Editing a minibinder against an Actinomycetota transcriptional regulator

The target, a DNA-binding transcriptional regulator from Actinomycetota or one domain of it: MDDAYRSDWWTPELQDLLETIVRLRSPEEARRFFRDLCTPSELEAMAHRWEVVKLLEEGLPYLEIAQRAQASTATVTRVAHWLRRGEGGYRLALDRRKRRPAPSA

The starting design, a 75-residue minibinder: SPELEAAEAKSKEWFEGDRLYDFLDSANEEQAAEALEVISKIFKALDSDDPDEIVRVLNAGFDRLERIMERAAAQ

The predicted pose of the binder on its target:
Amino acid sequence: MDDAYRSDWWTPELQDLLETIVRLRSPEEARRFFRDLCTPSELEAMAHRWEVVKLLEEGLPYLEIAQRAQASTATVTRVAHWLRRGEGGYRLALDRRKRRPAPSA
Amino acid sequence: SPELEAAEAKSKEWFEGDRLYDFLDSANEEQAAEALEVISKIFKALDSDDPDEIVRVLNAGFDRLERIMERAAAQ
Repeated sequence: MDDAYRSDWWTPELQDLLETIVRLRSPEEARRFFRDLCTPSELEAMAHRWEVVKLLEEGLPYLEIAQRAQASTATVTRVAHWLRRGEGGYRLALDRRKRRPAPSA
Repeated sequence: SPELEAAEAKSKEWFEGDRLYDFLDSANEEQAAEALEVISKIFKALDSDDPDEIVRVLNAGFDRLERIMERAAAQ
């Protein structure tokens, strides 16, 4: 962990929030917490970025991804960059998604 | 290699700054498609195991993105 604080994106407040998030135990608990925390617009933006990640993993052309995800070309480009050269979080999430049992809903 | 490190740093500057995304948000369909073609080639090169390919494709790609953006600004 780097030692940055309020003068950087990584702050004690952000760390406390993330530790709280990882203690959520079900999709219902996550739904309740994120709806309290975020506006509908913020949730939609996050959901669109995650959809772009999944479509990028399928190897679709970027313009097609933008159309299918109803996302801007800027959004697709930004997500593609972070998937390849970010913190590895998208890759980690994609890998864990492959290991989970088939969803019933 | 120093060349690969420089190309990767340039890539970070381009994709983590605001300039490219501001352009894409204001671009018409033709401009966006042209830029995306270049961007997709850059990202494909970043997946390569060949450092010389990465350096060559990234440097050429960012030069081309500069020209695309300059041409659009002149309109």

The site is a helical face of the target, running from Thr73 to Arg85, with Tyr62 and Leu63 alongside. From the binder, Phe15 and Glu16 in helix 1 meet target His81, while Tyr21 and Leu24 in helix 2 cover target Ala74. Helix 3 lays Leu36, Ile39 and Phe43 across the site. Binder Glu8 and Asp47 form salt bridges with target Arg85 and Arg84, respectively.

All structures and outcomes here are computed predictions, untested by experiment. Each candidate edits the parent, meaning the best design so far, and is compared with it.

Problem: Would p.Leu24Ile be a gain or a loss for binding?

Solution: A predicted loss. Isoleucine in helix 2 still rests on target Ala74, but binder Phe15 leaves target Thr77, and binder Leu36 leaves target Tyr62 and Leu63. A new salt bridge from binder Asp18 to target Arg78 does not compensate. Branching next to the backbone may suit this helical position poorly.

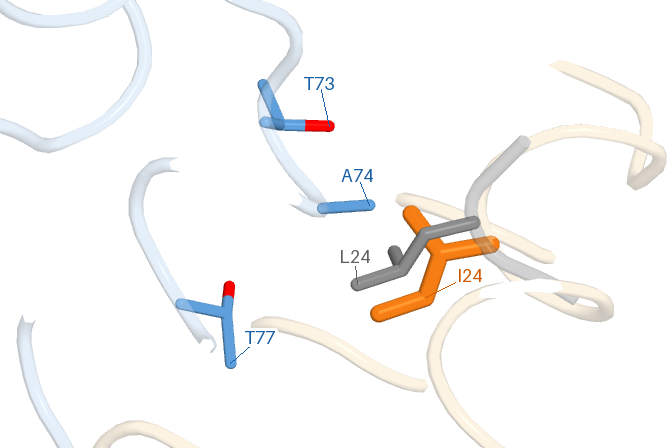
The p.Leu24Ile edit near target Thr73, Ala74 and Thr77, with the old side chain gray, the new one orange and target residues blue. Dashes in these pictures mark polar contacts in a single prediction; some don't hold up in repeat predictions, and the text doesn't count them.

Problem: Does p.Glu16Asp + p.Asp25His undermine what the parent does well?

Solution: Yes, it is predicted to. The shorter Asp16 in helix 1 keeps a hydrogen bond to target His81 but no longer packs against it or Trp82. In helix 2, Asp25 only grazes the target and His25 has no lasting contact. Binder Glu8 and Leu46 also release target Arg85, which may explain the decline, though neither edit can be singled out.

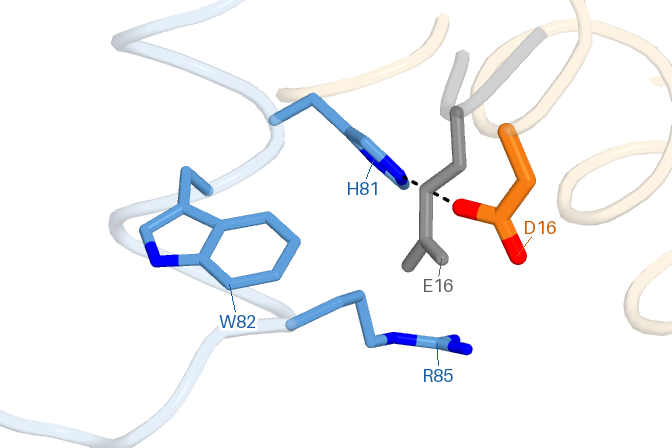
The p.Glu16Asp edit beside target His81, Trp82 and Arg85.

Problem: Tell me if p.Phe15Tyr compromises binding.

Solution: Yes, severely, in the prediction. Phe15 in helix 1 packs against target Thr77 and His81, whereas the tyrosine candidate has no reliable bound arrangement. The only addition is a hydroxyl, which may lack room or a hydrogen-bond partner.

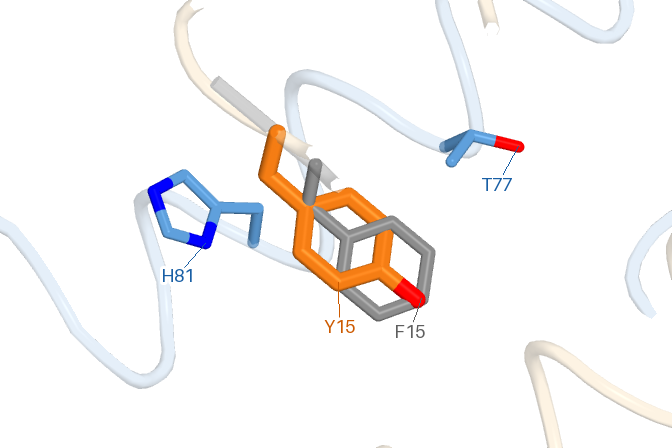
The p.Phe15Tyr edit beside target Thr77 and His81.

Problem: Classify the effect of p.Leu24Thr on binding as increased, decreased or unchanged.

Solution: Greatly decreased, by prediction. Leucine covers target Ala74, but with threonine the binder cannot be placed with confidence. Threonine branches near the backbone like isoleucine and is also smaller and polar, so it probably serves both the helix and this nonpolar contact poorly.

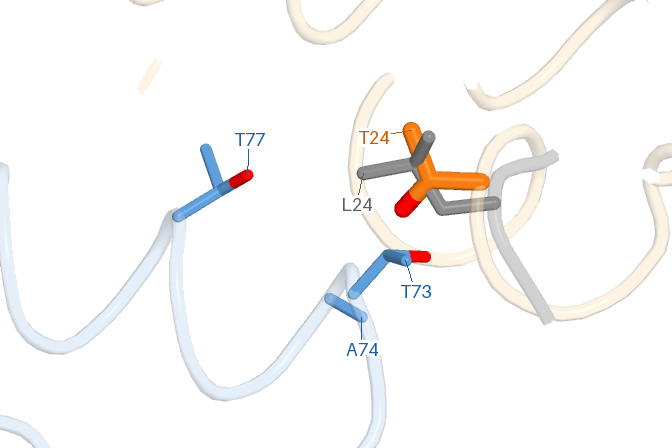
The p.Leu24Thr edit near target Thr73, Ala74 and Thr77.

Problem: After p.Ser40Gln, does the binder hold the target more or less avidly?

Solution: More avidly, the model suggests. Ser40 in helix 3 only brushes target Tyr62. Glutamine packs against target Pro61 and Tyr62 and hydrogen-bonds to the backbone of Leu60 and Tyr62. Its length and amide tip seem to suit this loop-to-helix junction, outweighing a lost backbone hydrogen bond between binder Leu46 and target Arg85. This candidate becomes the parent.

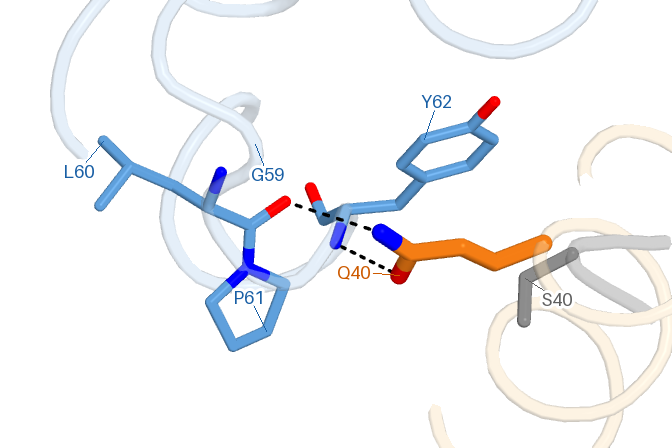
The p.Ser40Gln edit beside target Gly59, Leu60, Pro61 and Tyr62.

Problem: Would you expect p.Tyr21Trp to destabilise the complex?

Solution: Yes, a large destabilisation is predicted. Tyr21 in helix 2 spans target Ala74, Thr77 and Arg78; tryptophan keeps only the last two, and the binder shifts. Despite new contacts elsewhere, binder Phe15 loses target Thr77 and binder Leu36 loses target Tyr62 and Leu63. The double ring is probably too bulky for the original fit.

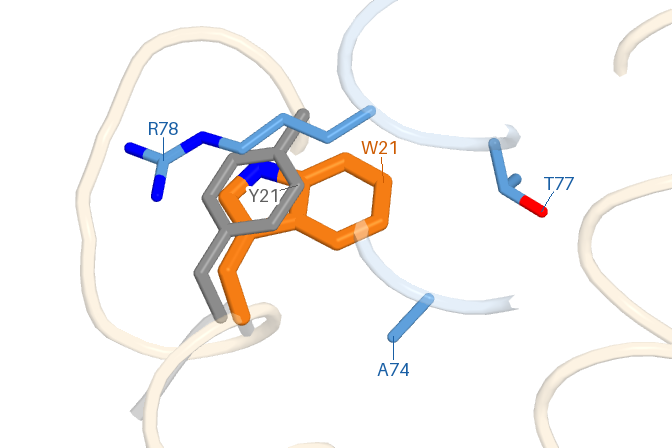
The p.Tyr21Trp edit near target Ala74, Thr77 and Arg78, with the old binder laid onto the new pose.

Problem: Would p.Glu16Gln + p.Leu36Asp be a gain or a loss?

Solution: A heavy predicted loss, with no credible complex. In the parent, Glu16 touches target Tyr5 and hydrogen-bonds to His81, while Leu36 in helix 3 nestles against target Tyr62, Leu63 and Thr73. Burying a charge on that largely nonpolar patch is a plausible cause, but removing the charge at 16 could contribute.

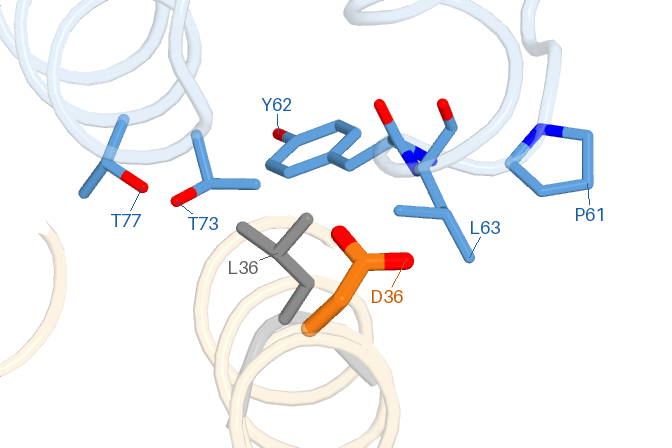
The p.Leu36Asp edit near target Tyr62, Leu63 and Thr73, with the candidate laid onto the parent's pose.

Problem: Does p.Leu36Met + p.Lys44Asn undermine the parent's hold on the target?

Solution: No, it is predicted to build on it. Methionine retains leucine's contacts with target Tyr62, Leu63 and Thr73 and reaches Val76 too, as a longer, flexible nonpolar chain can. Further along helix 3, Lys44 has no stable contact, while Asn44 grazes target Arg84 and removes a positive charge near it. Either edit may help, and both pass into the new parent.

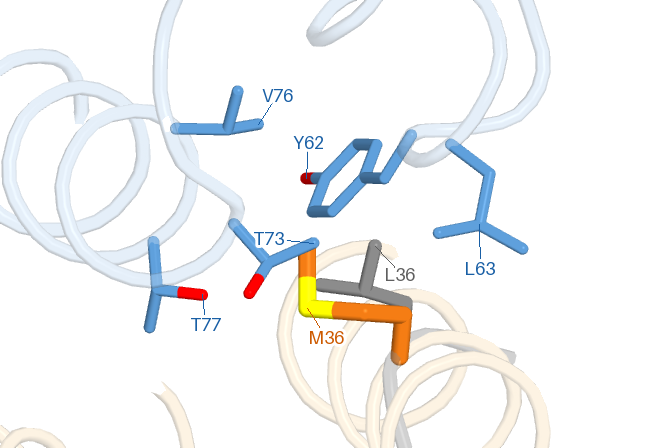
The p.Leu36Met edit among target Tyr62, Leu63, Thr73, Val76 and Thr77.

Problem: Tell me if p.Asp18Pro + p.Leu24Pro compromises binding.

Solution: Yes, the prediction is far poorer and gives no dependable pose. Asp18 has no regular target partner in the parent, while Leu24 lies on target Thr73 and Ala74. Proline lacks the backbone NH that a helix uses, so these edits may distort helix 2, particularly at the more interior position 24.

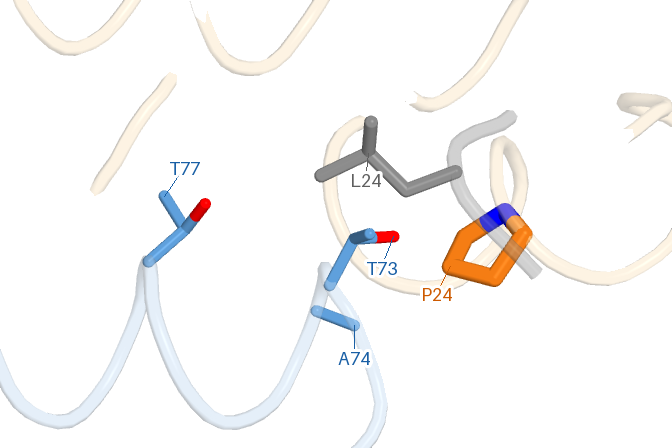
The p.Leu24Pro edit near target Thr73, Ala74 and Thr77.

Problem: Classify the effect of p.Phe43Tyr + p.Leu46Trp as increased, decreased or unchanged binding.

Solution: Predicted binding is sharply decreased. Phe43 in helix 3 packs against target Tyr62, Thr77, Ala80, His81 and Arg84. Tyrosine adds a hydrogen bond to His81 but loses the first three, along with a backbone hydrogen bond to Arg84. Trp46, in the same helix, rests on target Arg85 just as leucine does. The contacts point toward position 43, without separating the edits.

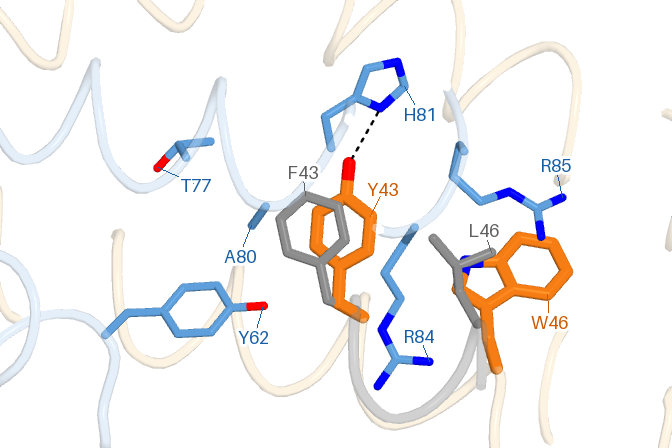
The p.Phe43Tyr + p.Leu46Trp edits near target Tyr62, Ala80, His81, Arg84 and Arg85.

Problem: After p.Phe43Tyr alone, is the target bound more or less avidly?

Solution: Much less avidly, as modelled. Tyrosine again hydrogen-bonds to target His81 and now keeps Tyr62 and Ala80, but the Thr77 contact and the backbone hydrogen bond to Arg84 still go. This edit is thus enough for a large decline, perhaps because the hydroxyl unseats the ring from a mostly nonpolar hollow.

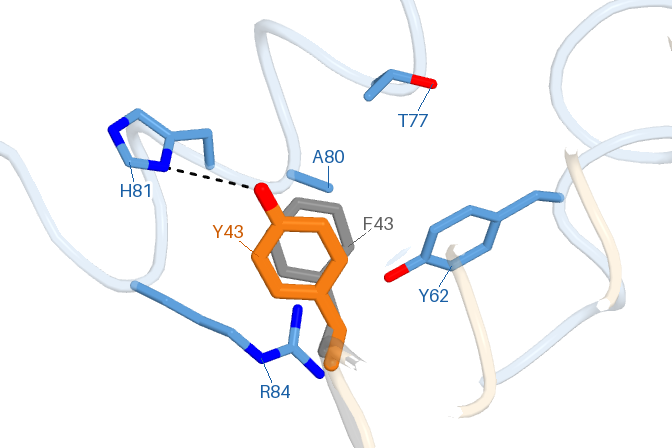
The p.Phe43Tyr edit among target Tyr62, Thr77, Ala80, His81 and Arg84.

Problem: Would you expect p.Glu16Arg + p.Phe43Leu to destabilise the complex?

Solution: No, predicted stability stays about the same. Arg16 trades glutamate's contacts with target His81 for a hydrogen bond to the backbone of Arg85. Leu43 gives up target Thr77 but keeps phenylalanine's other contacts, including the backbone hydrogen bond, and binder Asn44 now hydrogen-bonds to target Arg84. Position 43 apparently needs nonpolar bulk more than a ring. The parent is retained.

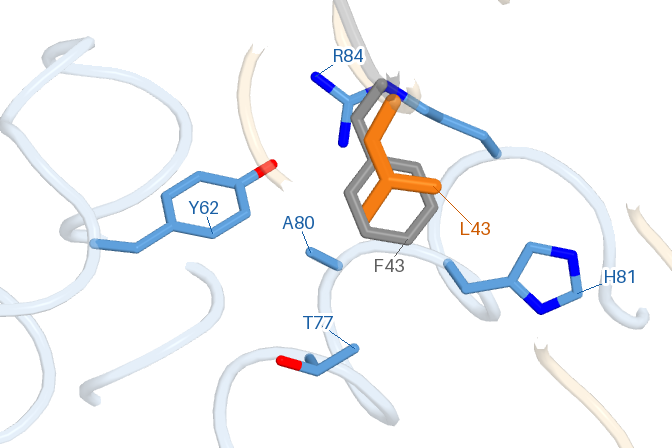
The p.Phe43Leu edit among target Tyr62, Thr77, Ala80, His81 and Arg84.

Problem: Would p.Ile39His be a gain or a loss for binding?

Solution: A large computed loss. Ile39 in helix 3 packs against target Tyr62 and Thr77, and the histidine candidate yields no trustworthy pose. A flat, polar ring is probably a poor substitute for an aliphatic side chain this central to the interface.

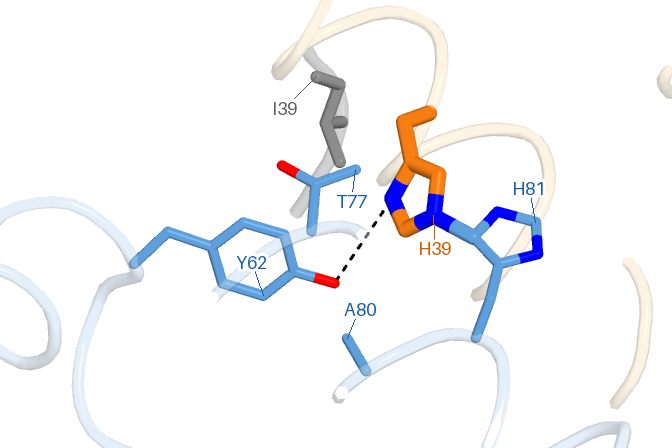
The p.Ile39His edit near target Tyr62, Thr77, Ala80 and His81.

Problem: Does p.Ala33Val + p.Gln40Phe undermine what the parent achieves?

Solution: Yes, markedly, according to the model. Position 33 in helix 3 only skims target Leu63 with either residue. Phe40 touches target Tyr62 but loses Pro61 and cannot make glutamine's hydrogen bonds to the target backbone. Binder Met36 also leaves target Val76, and binder Ile39 leaves target Tyr62. Losing the amide is the likelier cause, though it is not isolated.

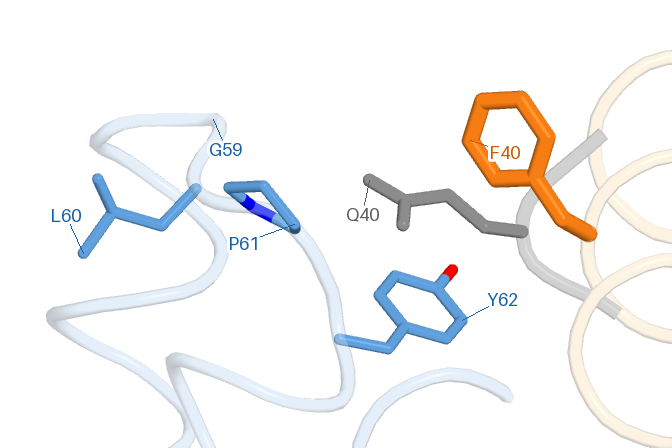
The p.Gln40Phe edit beside target Gly59, Leu60, Pro61 and Tyr62.

Problem: Tell me if p.Gly17Ile + p.Phe43Leu compromises binding.

Solution: It doesn't; it is predicted to strengthen it. Gly17, in the loop after helix 1, has no steady partner, whereas isoleucine lightly touches target Met1 and Asp2. Binder Glu16 leaves target His81 to pack on Tyr5, and binder Glu16 and Asp18 both hydrogen-bond to the backbone of target Asp2. Leu43 again keeps all of phenylalanine's contacts except target Thr77. The new grip on the target's N-terminus may explain the gain, but Ile17 is never tried alone. Both edits enter the parent.

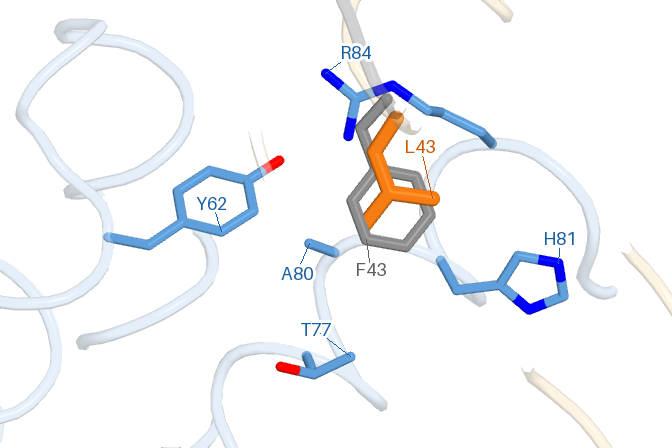
The p.Phe43Leu edit among target Tyr62, Thr77, Ala80, His81 and Arg84.

Problem: Classify the effect of p.Glu16Phe + p.Gln40Met as increased, decreased or unchanged binding.

Solution: Strongly decreased in the prediction, with no convincing bound pose. The parent's Glu16 meets target Asp2 and Tyr5, and its Gln40 hydrogen-bonds to the backbone of target Leu60 and Tyr62. Methionine has similar reach but, like phenylalanine at 40, no amide. That may be the cause, although the bulky ring at 16 could also interfere.

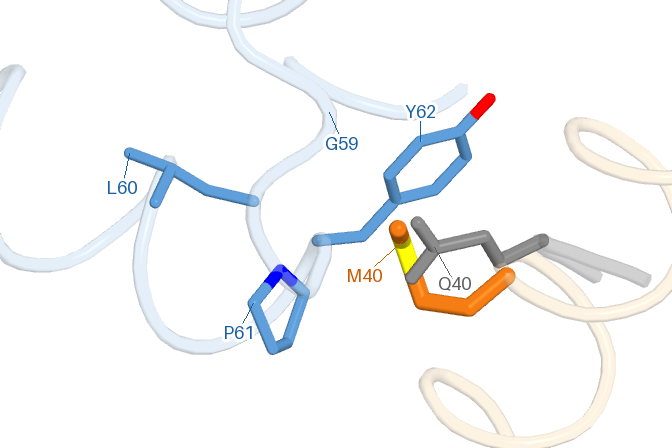
The p.Gln40Met edit near target Leu60, Pro61 and Tyr62, with the candidate laid onto the parent's pose.

Problem: After p.Asp18Pro + p.Leu20His, is the target held more or less avidly?

Solution: Less avidly, the computation suggests. Pro18 packs on target Met1 and Asp2 and removes a like-charge encounter with Asp2, but forfeits the hydrogen bond to its backbone. Also in helix 2, His20 loses leucine's faint touch on target Thr77. Binder Tyr21 releases target Tyr5, and binder Glu8 loses its salt bridge to target Arg85. These losses seem to outweigh new contacts from binder Leu24 to target Thr73 and Thr77.

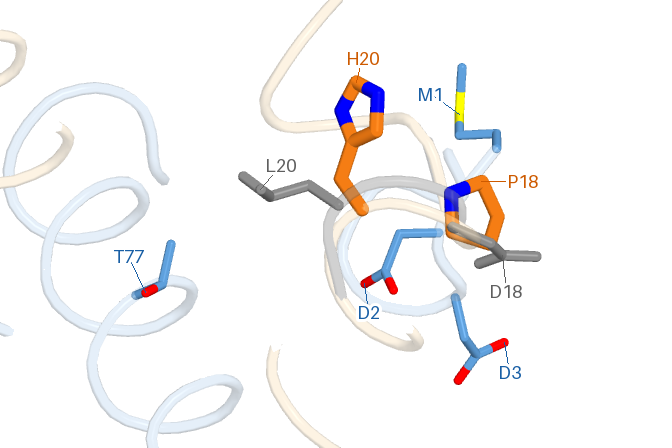
The p.Asp18Pro + p.Leu20His edits near target Met1, Asp2, Asp3 and Thr77.

The best design overall carries p.Gly17Ile + p.Leu36Met + p.Ser40Gln + p.Phe43Leu + p.Lys44Asn. It is predicted to bind far better than the start, with a confidently modelled interface.

Its sequence: SPELEAAEAKSKEWFEIDRLYDFLDSANEEQAAEAMEVIQKILNALDSDDPDEIVRVLNAGFDRLERIMERAAAQ

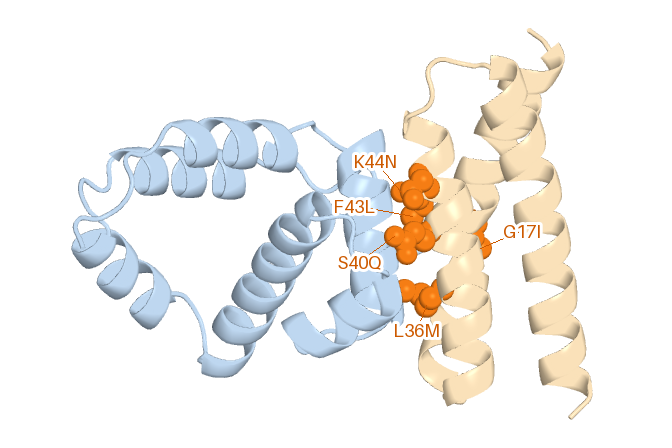
The whole final complex, with the target pale blue, the binder pale orange and side chains that differ from the start as orange spheres.

The predictions favor a nonpolar centre over target Tyr62 and the helix from Thr73 to Arg84: methionine at binder position 36, isoleucine at 39, and leucine or phenylalanine at 43. Beside these, they favor keeping binder Phe15, Tyr21 and Leu24, where every replacement tried fares worse.

At the edges, they favor polar groups with definite partners. Binder Gln40, the only improvement traced to a single edit, reaches the target backbone at Leu60 and Tyr62. Binder Glu8 pairs with target Arg85, and binder Asn44 and Asp47 with target Arg84. Binder Glu16 and Asp18, flanking Ile17, engage the target's N-terminus.

The changes to avoid, on these predictions, are an added hydroxyl at binder position 15 or 43, a larger ring at 21, early branching at 24 and histidine at 39. Evidence from paired edits also cautions against a charge at 36, prolines in helix 2 and loss of the amide at 40.